# Side-chain recognition between a minibinder and CheW

The target was the purine-binding chemotaxis protein CheW from Haloarculaceae.

Target sequence: MATAQDSQTQKIEFTLGGQMYCVDVRYVTEVANVRDITPIPGASAHVKGMMDLRGRTTSIIDPKIVFDIEDTGDAESILVFDPAEVDDGAVGWIVNEVTQVAEIDETEVGDALAGSNDAVRGILHRDDEFVIWVDPNGISL

Starting binder sequence: SWMTYRELLDEYGFEPVVEGIDDDDMVRIEILAEFLDSRGRRFVLARIEYEEDGEPVERIMRYRIR

This is the structural model for those sequences.
Amino acid sequence: MATAQDSQTQKIEFTLGGQMYCVDVRYVTEVANVRDITPIPGASAHVKGMMDLRGRTTSIIDPKIVFDIEDTGDAESILVFDPAEVDDGAVGWIVNEVTQVAEIDETEVGDALAGSNDAVRGILHRDDEFVIWVDPNGISL
Amino acid sequence: SWMTYRELLDEYGFEPVVEGIDDDDMVRIEILAEFLDSRGRRFVLARIEYEEDGEPVERIMRYRIR
Repeated sequence: MATAQDSQTQKIEFTLGGQMYCVDVRYVTEVANVRDITPIPGASAHVKGMMDLRGRTTSIIDPKIVFDIEDTGDAESILVFDPAEVDDGAVGWIVNEVTQVAEIDETEVGDALAGSNDAVRGILHRDDEFVIWVDPNGISL
Repeated sequence: SWMTYRELLDEYGFEPVVEGIDDDDMVRIEILAEFLDSRGRRFVLARIEYEEDGEPVERIMRYRIR
């Protein structure tokens, strides 16, 4: 019987241009389809615009721009975050594919590489692949 | 197993955070995670399978545990 351990946390995994990323599940309220996104004049390059999610105006960030990932034209979804957990409020990320939820032993997370974006929490090796753990609060509007 | 959405919510003690599924829809659930938010409130993240206008639909959604 497993005892609850702070080192074990659940992450939702997704891709950006074929590279695997993850965020803590506590940030995520849903995975939504991409709909019309209205550009915001004068916004930072990584802010794609605003999208209406069932009456809630949600700011959409494209993390590929922040992480210098080329757009491959693959299908996209919106990873919608809990406004109570994100400093900037109602925010979502446009991502390529949400793949799975996994339980991660945080004691096995390697340090972020030098020069990594401040949103990067660390690097996980799992199933012969490399998953980058990121913090939604590390990318501001 | 399939049940109505109302029956699922009642059986599991779930309160929806996200709208959009009718109480009478027949659904099936897979629990993906159970967690606490920063305020200690209990939630699950789940995959919900159902039909909308005769077409299969799958959504990933958060529920609060009552």

All structures and binding changes described here came from computed predictions for each variant, and none was measured.

## 1. A33G/F35K

The first mutant altered two residues on the binder's first strand: A33, which lay against the target's Q10 and V25, and F35, which rested on the target's V25 and R26. The predicted effect was strongly negative, and no reliable bound arrangement emerged. Glycine removes a packing methyl group and loosens a strand, while lysine would bring positive charge near R26. Either could have been responsible.

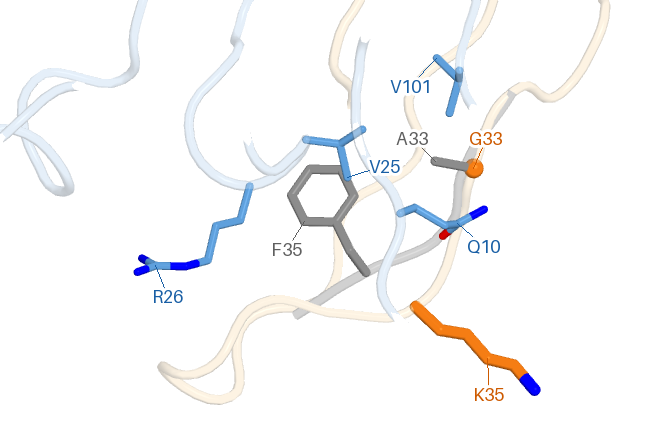
A33G/F35K laid onto the earlier pose near target Q10, V25 and R26, with old side chains gray, new ones orange and target residues blue. Only one of the repeated predictions is pictured each time, with dashes for its possible hydrogen bonds; the text follows the consensus of the predictions, so the two can differ.

## 2. S38D/R62K

The binder's loop residue S38 hydrogen-bonded to target E85. Its R62, on the third strand, paired backbones with target T29, hydrogen-bonded to the backbone of R26 and V28, packed against T29 and D82, and formed a salt bridge with D82. The calculation disfavored the mutant and could not place it confidently. Aspartate might repel E85, and lysine offers fewer hydrogen bonds than arginine, but this mutant could not separate the two effects.

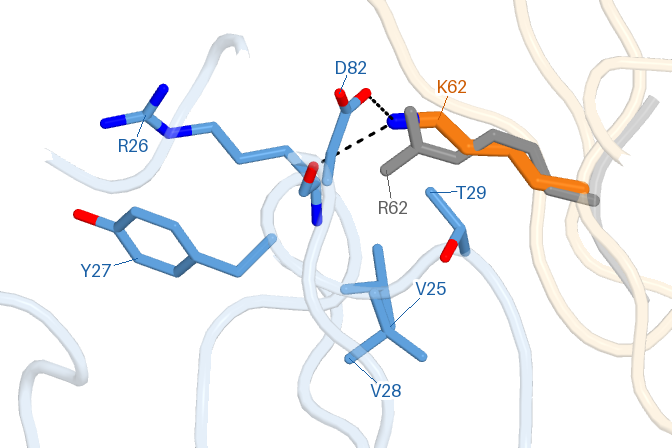
R62K near target R26, V28, T29 and D82.

## 3. A33Y/I60K

Binder A33 sat against target Q10 and V25, while I60, on the third strand, both packed against target V31 and hydrogen-bonded to it, backbone to backbone. The modelled interaction became much weaker, with no dependable pose. Tyrosine may have been too large for the alanine's space, or lysine a poor partner for a nonpolar valine.

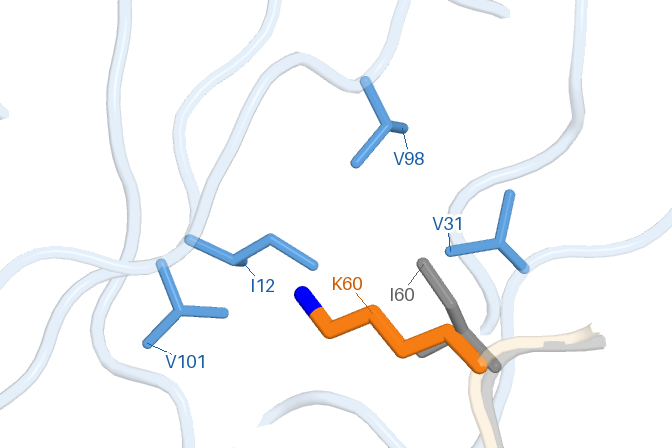
A33Y/I60K, shown at I60K on the earlier pose, with target I12, V31 and V101.

## 4. E19L

E19, in a binder loop, only grazed target R54. The predicted effect of leucine was neutral, so the starting design remained the running best. L19 was equally peripheral. Binder M61 gained contact with target E30, while V18's packing and R59's salt bridge with E30 disappeared, as did R62's hydrogen bond to target R26. Evidently contacts could shift without moving the overall prediction.

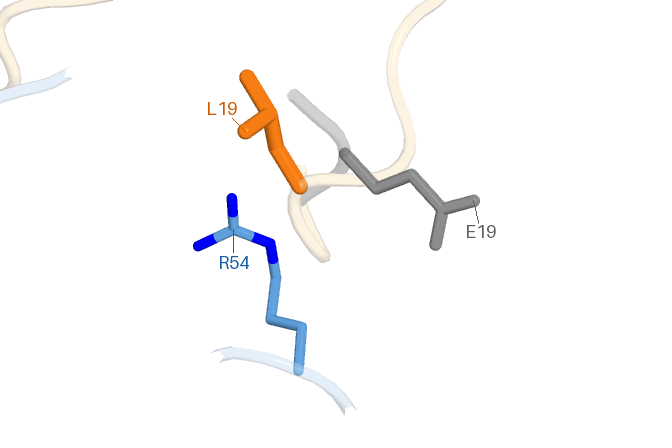
E19L beside target R54.

## 5. F35M

The ring of binder F35 covered target V25 and R26. Replacing it with methionine was expected to hurt. M35 reached the same two residues, but a flexible chain probably covered them less well than a broad, rigid ring. Elsewhere, binder M61 met target E30, V18 left it, and R62 lost its hydrogen bond to target V28.

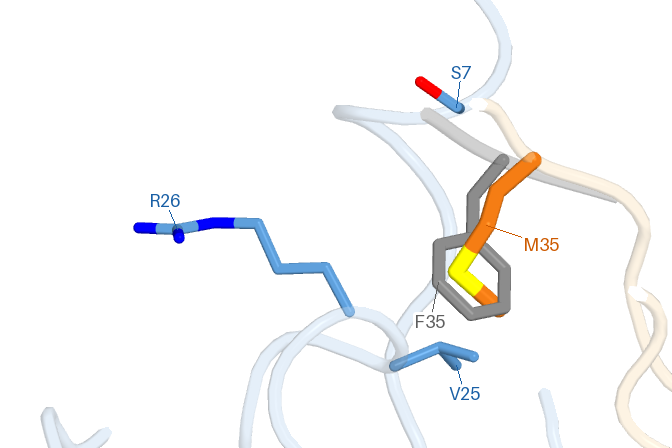
F35M with target V25 and R26.

## 6. L45Y/R59Y

L45, on the binder's second strand, packed against target V25. R59, on the third, formed a salt bridge with target E30, although it also lay near the like-charged R54. The double tyrosine mutant was heavily disfavored by the calculation, and its placement was uncertain. Crowding at position 45 and loss of the charge pair were both plausible causes.

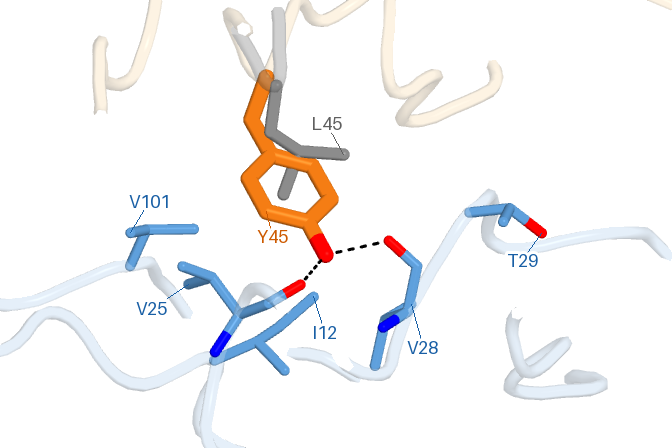
L45Y among target I12, V25, V28, T29 and V101.

## 7. A33L

This substitution enlarged only the binder alanine that touched target Q10 and V25. The modelled interaction weakened sharply, leaving no trustworthy complex. Leucine is also nonpolar, so size was the likely problem. A space that just fits a methyl group would also account for the glycine and tyrosine mutants, although each carried a second substitution.

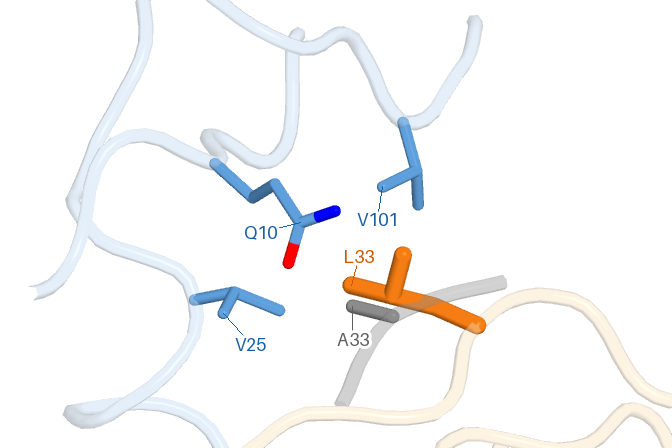
A33L facing target Q10, V25 and V101.

## 8. D37F/I60F

D37, on the binder's first strand, lay near another acid, target E85, and I60 held against target V31. Two phenylalanines had a large negative predicted effect, and the binder found no convincing position. Any relief of repulsion was apparently outweighed, perhaps because one of the rings did not fit or because the strand pairing at V31 was disturbed.

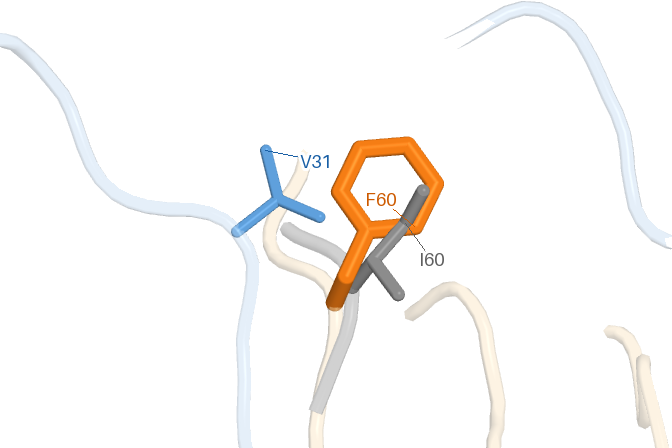
D37F/I60F, shown at I60F on the earlier pose, beside target V31.

## 9. E49T

E49, on the binder's second strand, had no consistent contact with the target. The predicted effect was positive, and this mutant became the running best. T49 had no consistent contact either, so the interface did not explain the gain. Threonine suits β-strands and may have steadied the fold, and losing a negative charge might have suited this acidic target.

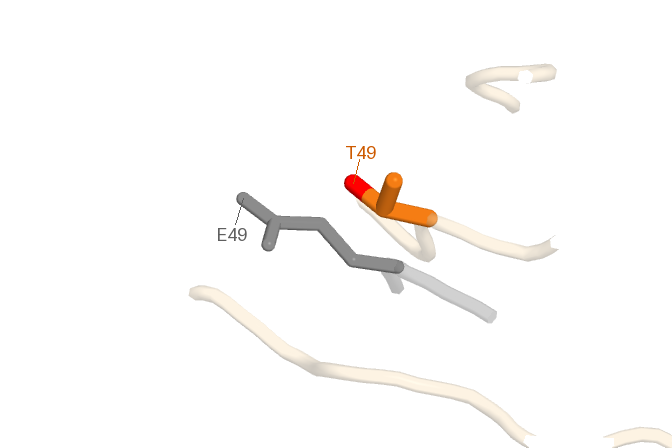
E49T, with no target residue close enough to be drawn.

## 10. L45F/R62K

In the running best, binder L45 lightly brushed target I12, V28, T29 and V101, while R62 kept its network with target R26, V28, T29 and D82. The pair of substitutions was expected to hurt greatly, and no credible pose was found. As with tyrosine, a ring at position 45 may have been too bulky, though the lysine's share remained unresolved.

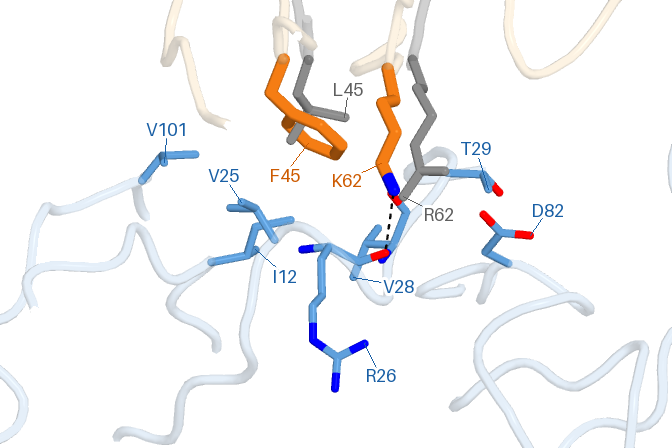
L45F/R62K near target I12, V28, T29, D82 and V101.

## 11. V18T

V18, in a binder loop, packed against target T29 and E30. The calculation disfavored threonine, despite its similar shape. T18 instead lay against target R54 and made a backbone hydrogen bond to it, while binder R62 lost its bonds to the backbone of target R26 and V28. The polar substitution seemed to shift the loop, and the new bond did not compensate.

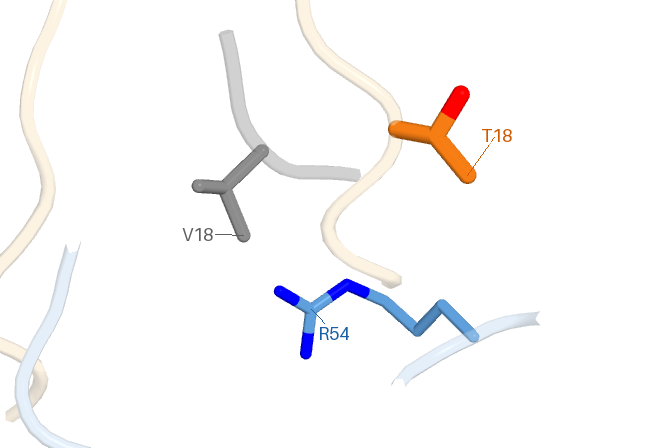
V18T near target R54, with the old binder laid onto the new pose.

## 12. R62K

Here the binder arginine that engaged target R26, V28, T29 and D82 was changed alone. The modelled interaction got stronger, and R62K joined E49T in the running best. K62 kept the backbone pairing and packing with T29 and the salt bridge with D82, but gave up the bonds to R26 and V28. Those bonds were apparently dispensable, and the slimmer lysine may have supplied the charge more comfortably.

The result pointed to L45F as the liability in mutant 10. It also cast suspicion on S38D in mutant 2, less firmly because that design lacked E49T.

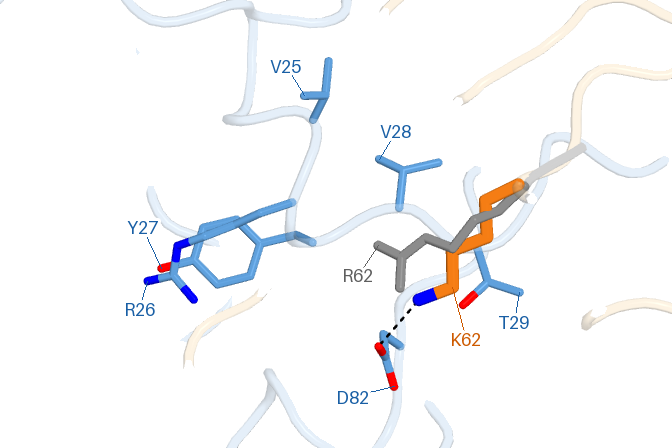
R62K alongside target R26, V28, T29 and D82.

## 13. F14L/Y63F

Neither F14, in a binder loop, nor Y63, on the third strand, touched the target consistently. This mutant was favored by the calculation and became the running best. L14 and F63 also made no lasting target contacts. Better packing within the binder was a possible explanation, but neither substitution could be credited individually.

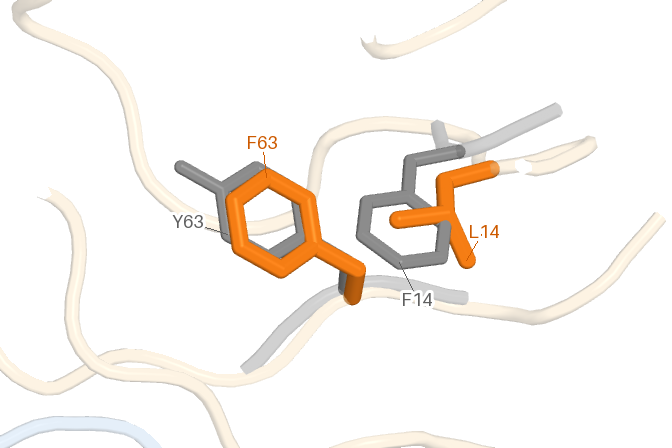
F14L/Y63F, with no target residue near enough to appear.

## 14. E34D

E34, on the binder's first strand, made a backbone hydrogen bond to target Q10. Shortening the side chain left the modelled interaction essentially unchanged, and the substitution was not retained. D34 made the same bond, as might be expected of a contact that relied on the main chain.

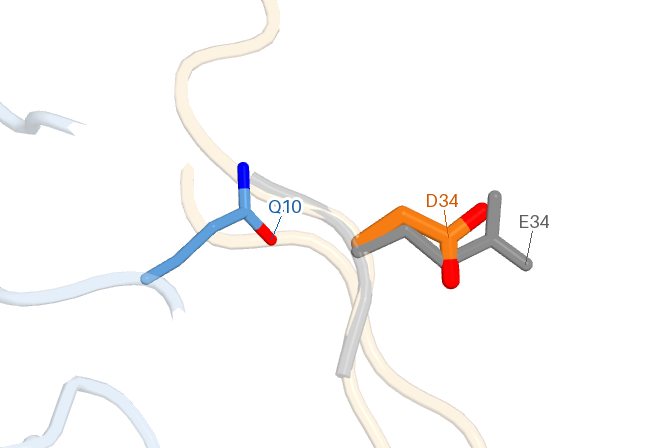
E34D next to target Q10.

## 15. V18P

In the running best, binder V18 rested against target E30. With proline, the predicted effect was strongly negative. P18 still touched E30 and also reached target T29, so the contacts did not account for the loss. Proline restricts the backbone and removes an amide hydrogen, which may have strained the loop.

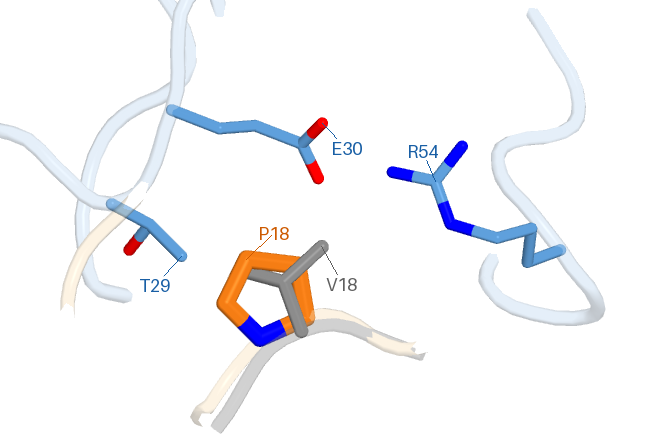
V18P with target T29, E30 and R54.

## 16. L36T/K62R

L36, on the binder's first strand, only skimmed target R26, while K62 paired with target T29 and bridged to D82. The modelled interaction got weaker. T36 remained marginal, and R62 recovered its bonds to the backbone of target R26 and V28, but binder E34 lost its bond to target Q10. The result agreed with a preference for lysine at position 62, although L36T could have contributed.

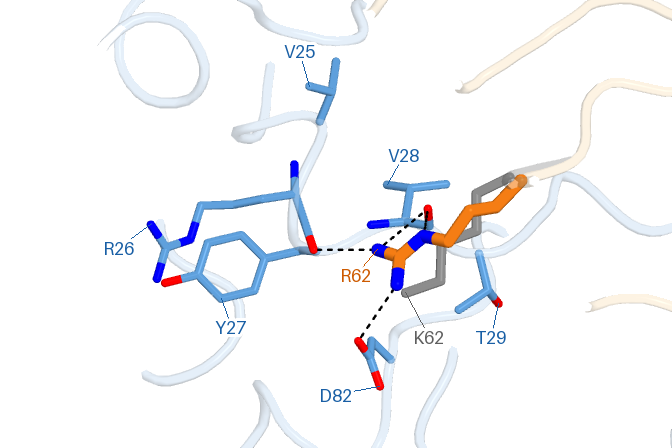
L36T/K62R, shown at K62R, with target R26, V28, T29 and D82.

## 17. D37G/K62L

Binder D37 lay near the like charges of target D82 and E85, whereas K62 neutralized D82 and lay along T29. The calculation strongly disfavored the mutant and gave no settled pose. Leucine could not form the salt bridge, and glycine may have loosened the first strand. Either loss could have outweighed the reduced repulsion.

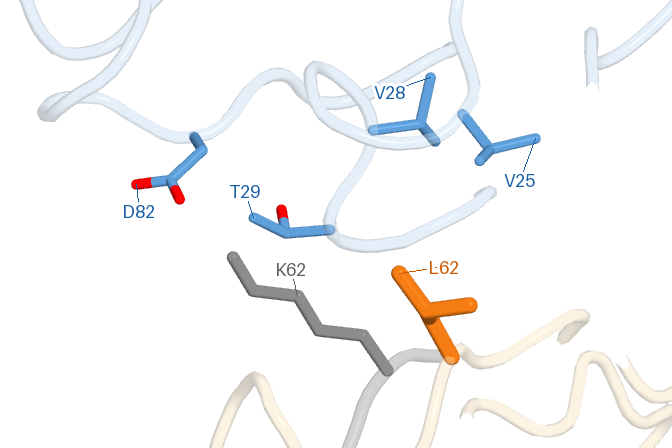
D37G/K62L, shown at K62L, near target V28, T29 and D82.

## 18. K62E

This substitution reversed the charge of the binder lysine that lay along target T29 and paired with D82. It was expected to hurt severely, and the complex could no longer be modelled with confidence. Glutamate would turn attraction to D82 into repulsion, supporting the inference that this position needed a positive charge.

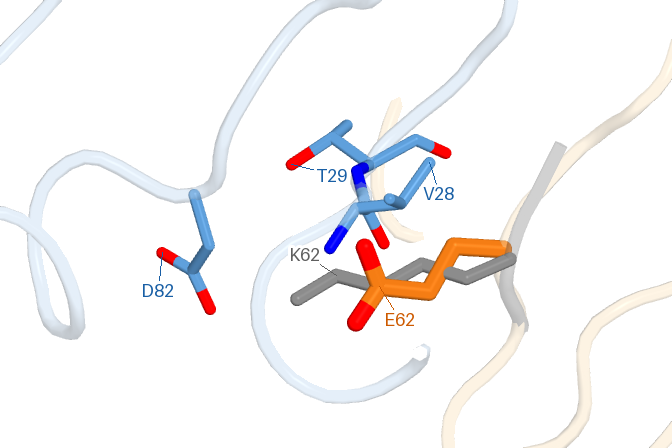
K62E laid onto the earlier pose, with target V28, T29 and D82.

## What the predictions favored

The best design overall was mutant 13, which carried F14L/E49T/R62K/Y63F. It had a confidently modelled interface and was predicted to bind far better than the starting design.

Final binder sequence: SWMTYRELLDEYGLEPVVEGIDDDDMVRIEILAEFLDSRGRRFVLARITYEEDGEPVERIMKFRIR

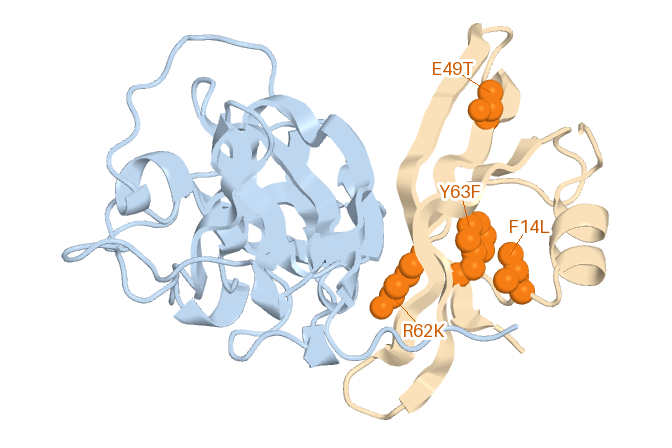
The final complex, with the target pale blue, the binder pale orange and side chains that differ from the start as orange spheres.

The predictions favored a binder whose third strand paired with the target's T29 and V31 through positions 62 and 60. Position 62 needed a positive charge facing target D82, with lysine preferred to arginine. Isoleucine at 60 and arginine at 59, opposite target E30, were retained, though they were tested only in double mutants.

Around target V25, the calculation favored closely matched nonpolar shapes: a small alanine at binder position 33, phenylalanine rather than methionine at 35, and leucine rather than a ring at 45. Binder L32, never varied, packed against target V101. In the loops, valine at 18 was preferred to threonine or proline, and serine at 38 supplied hydrogen bonds to target E85. Positions 19 and 34 tolerated the substitutions tried, while three of the four retained substitutions lay outside the steady contacts.

The changes to avoid, by these predictions, were extra bulk at positions 33 and 45, proline at 18, and a negative charge facing target D82 or, less certainly, a new one facing E85.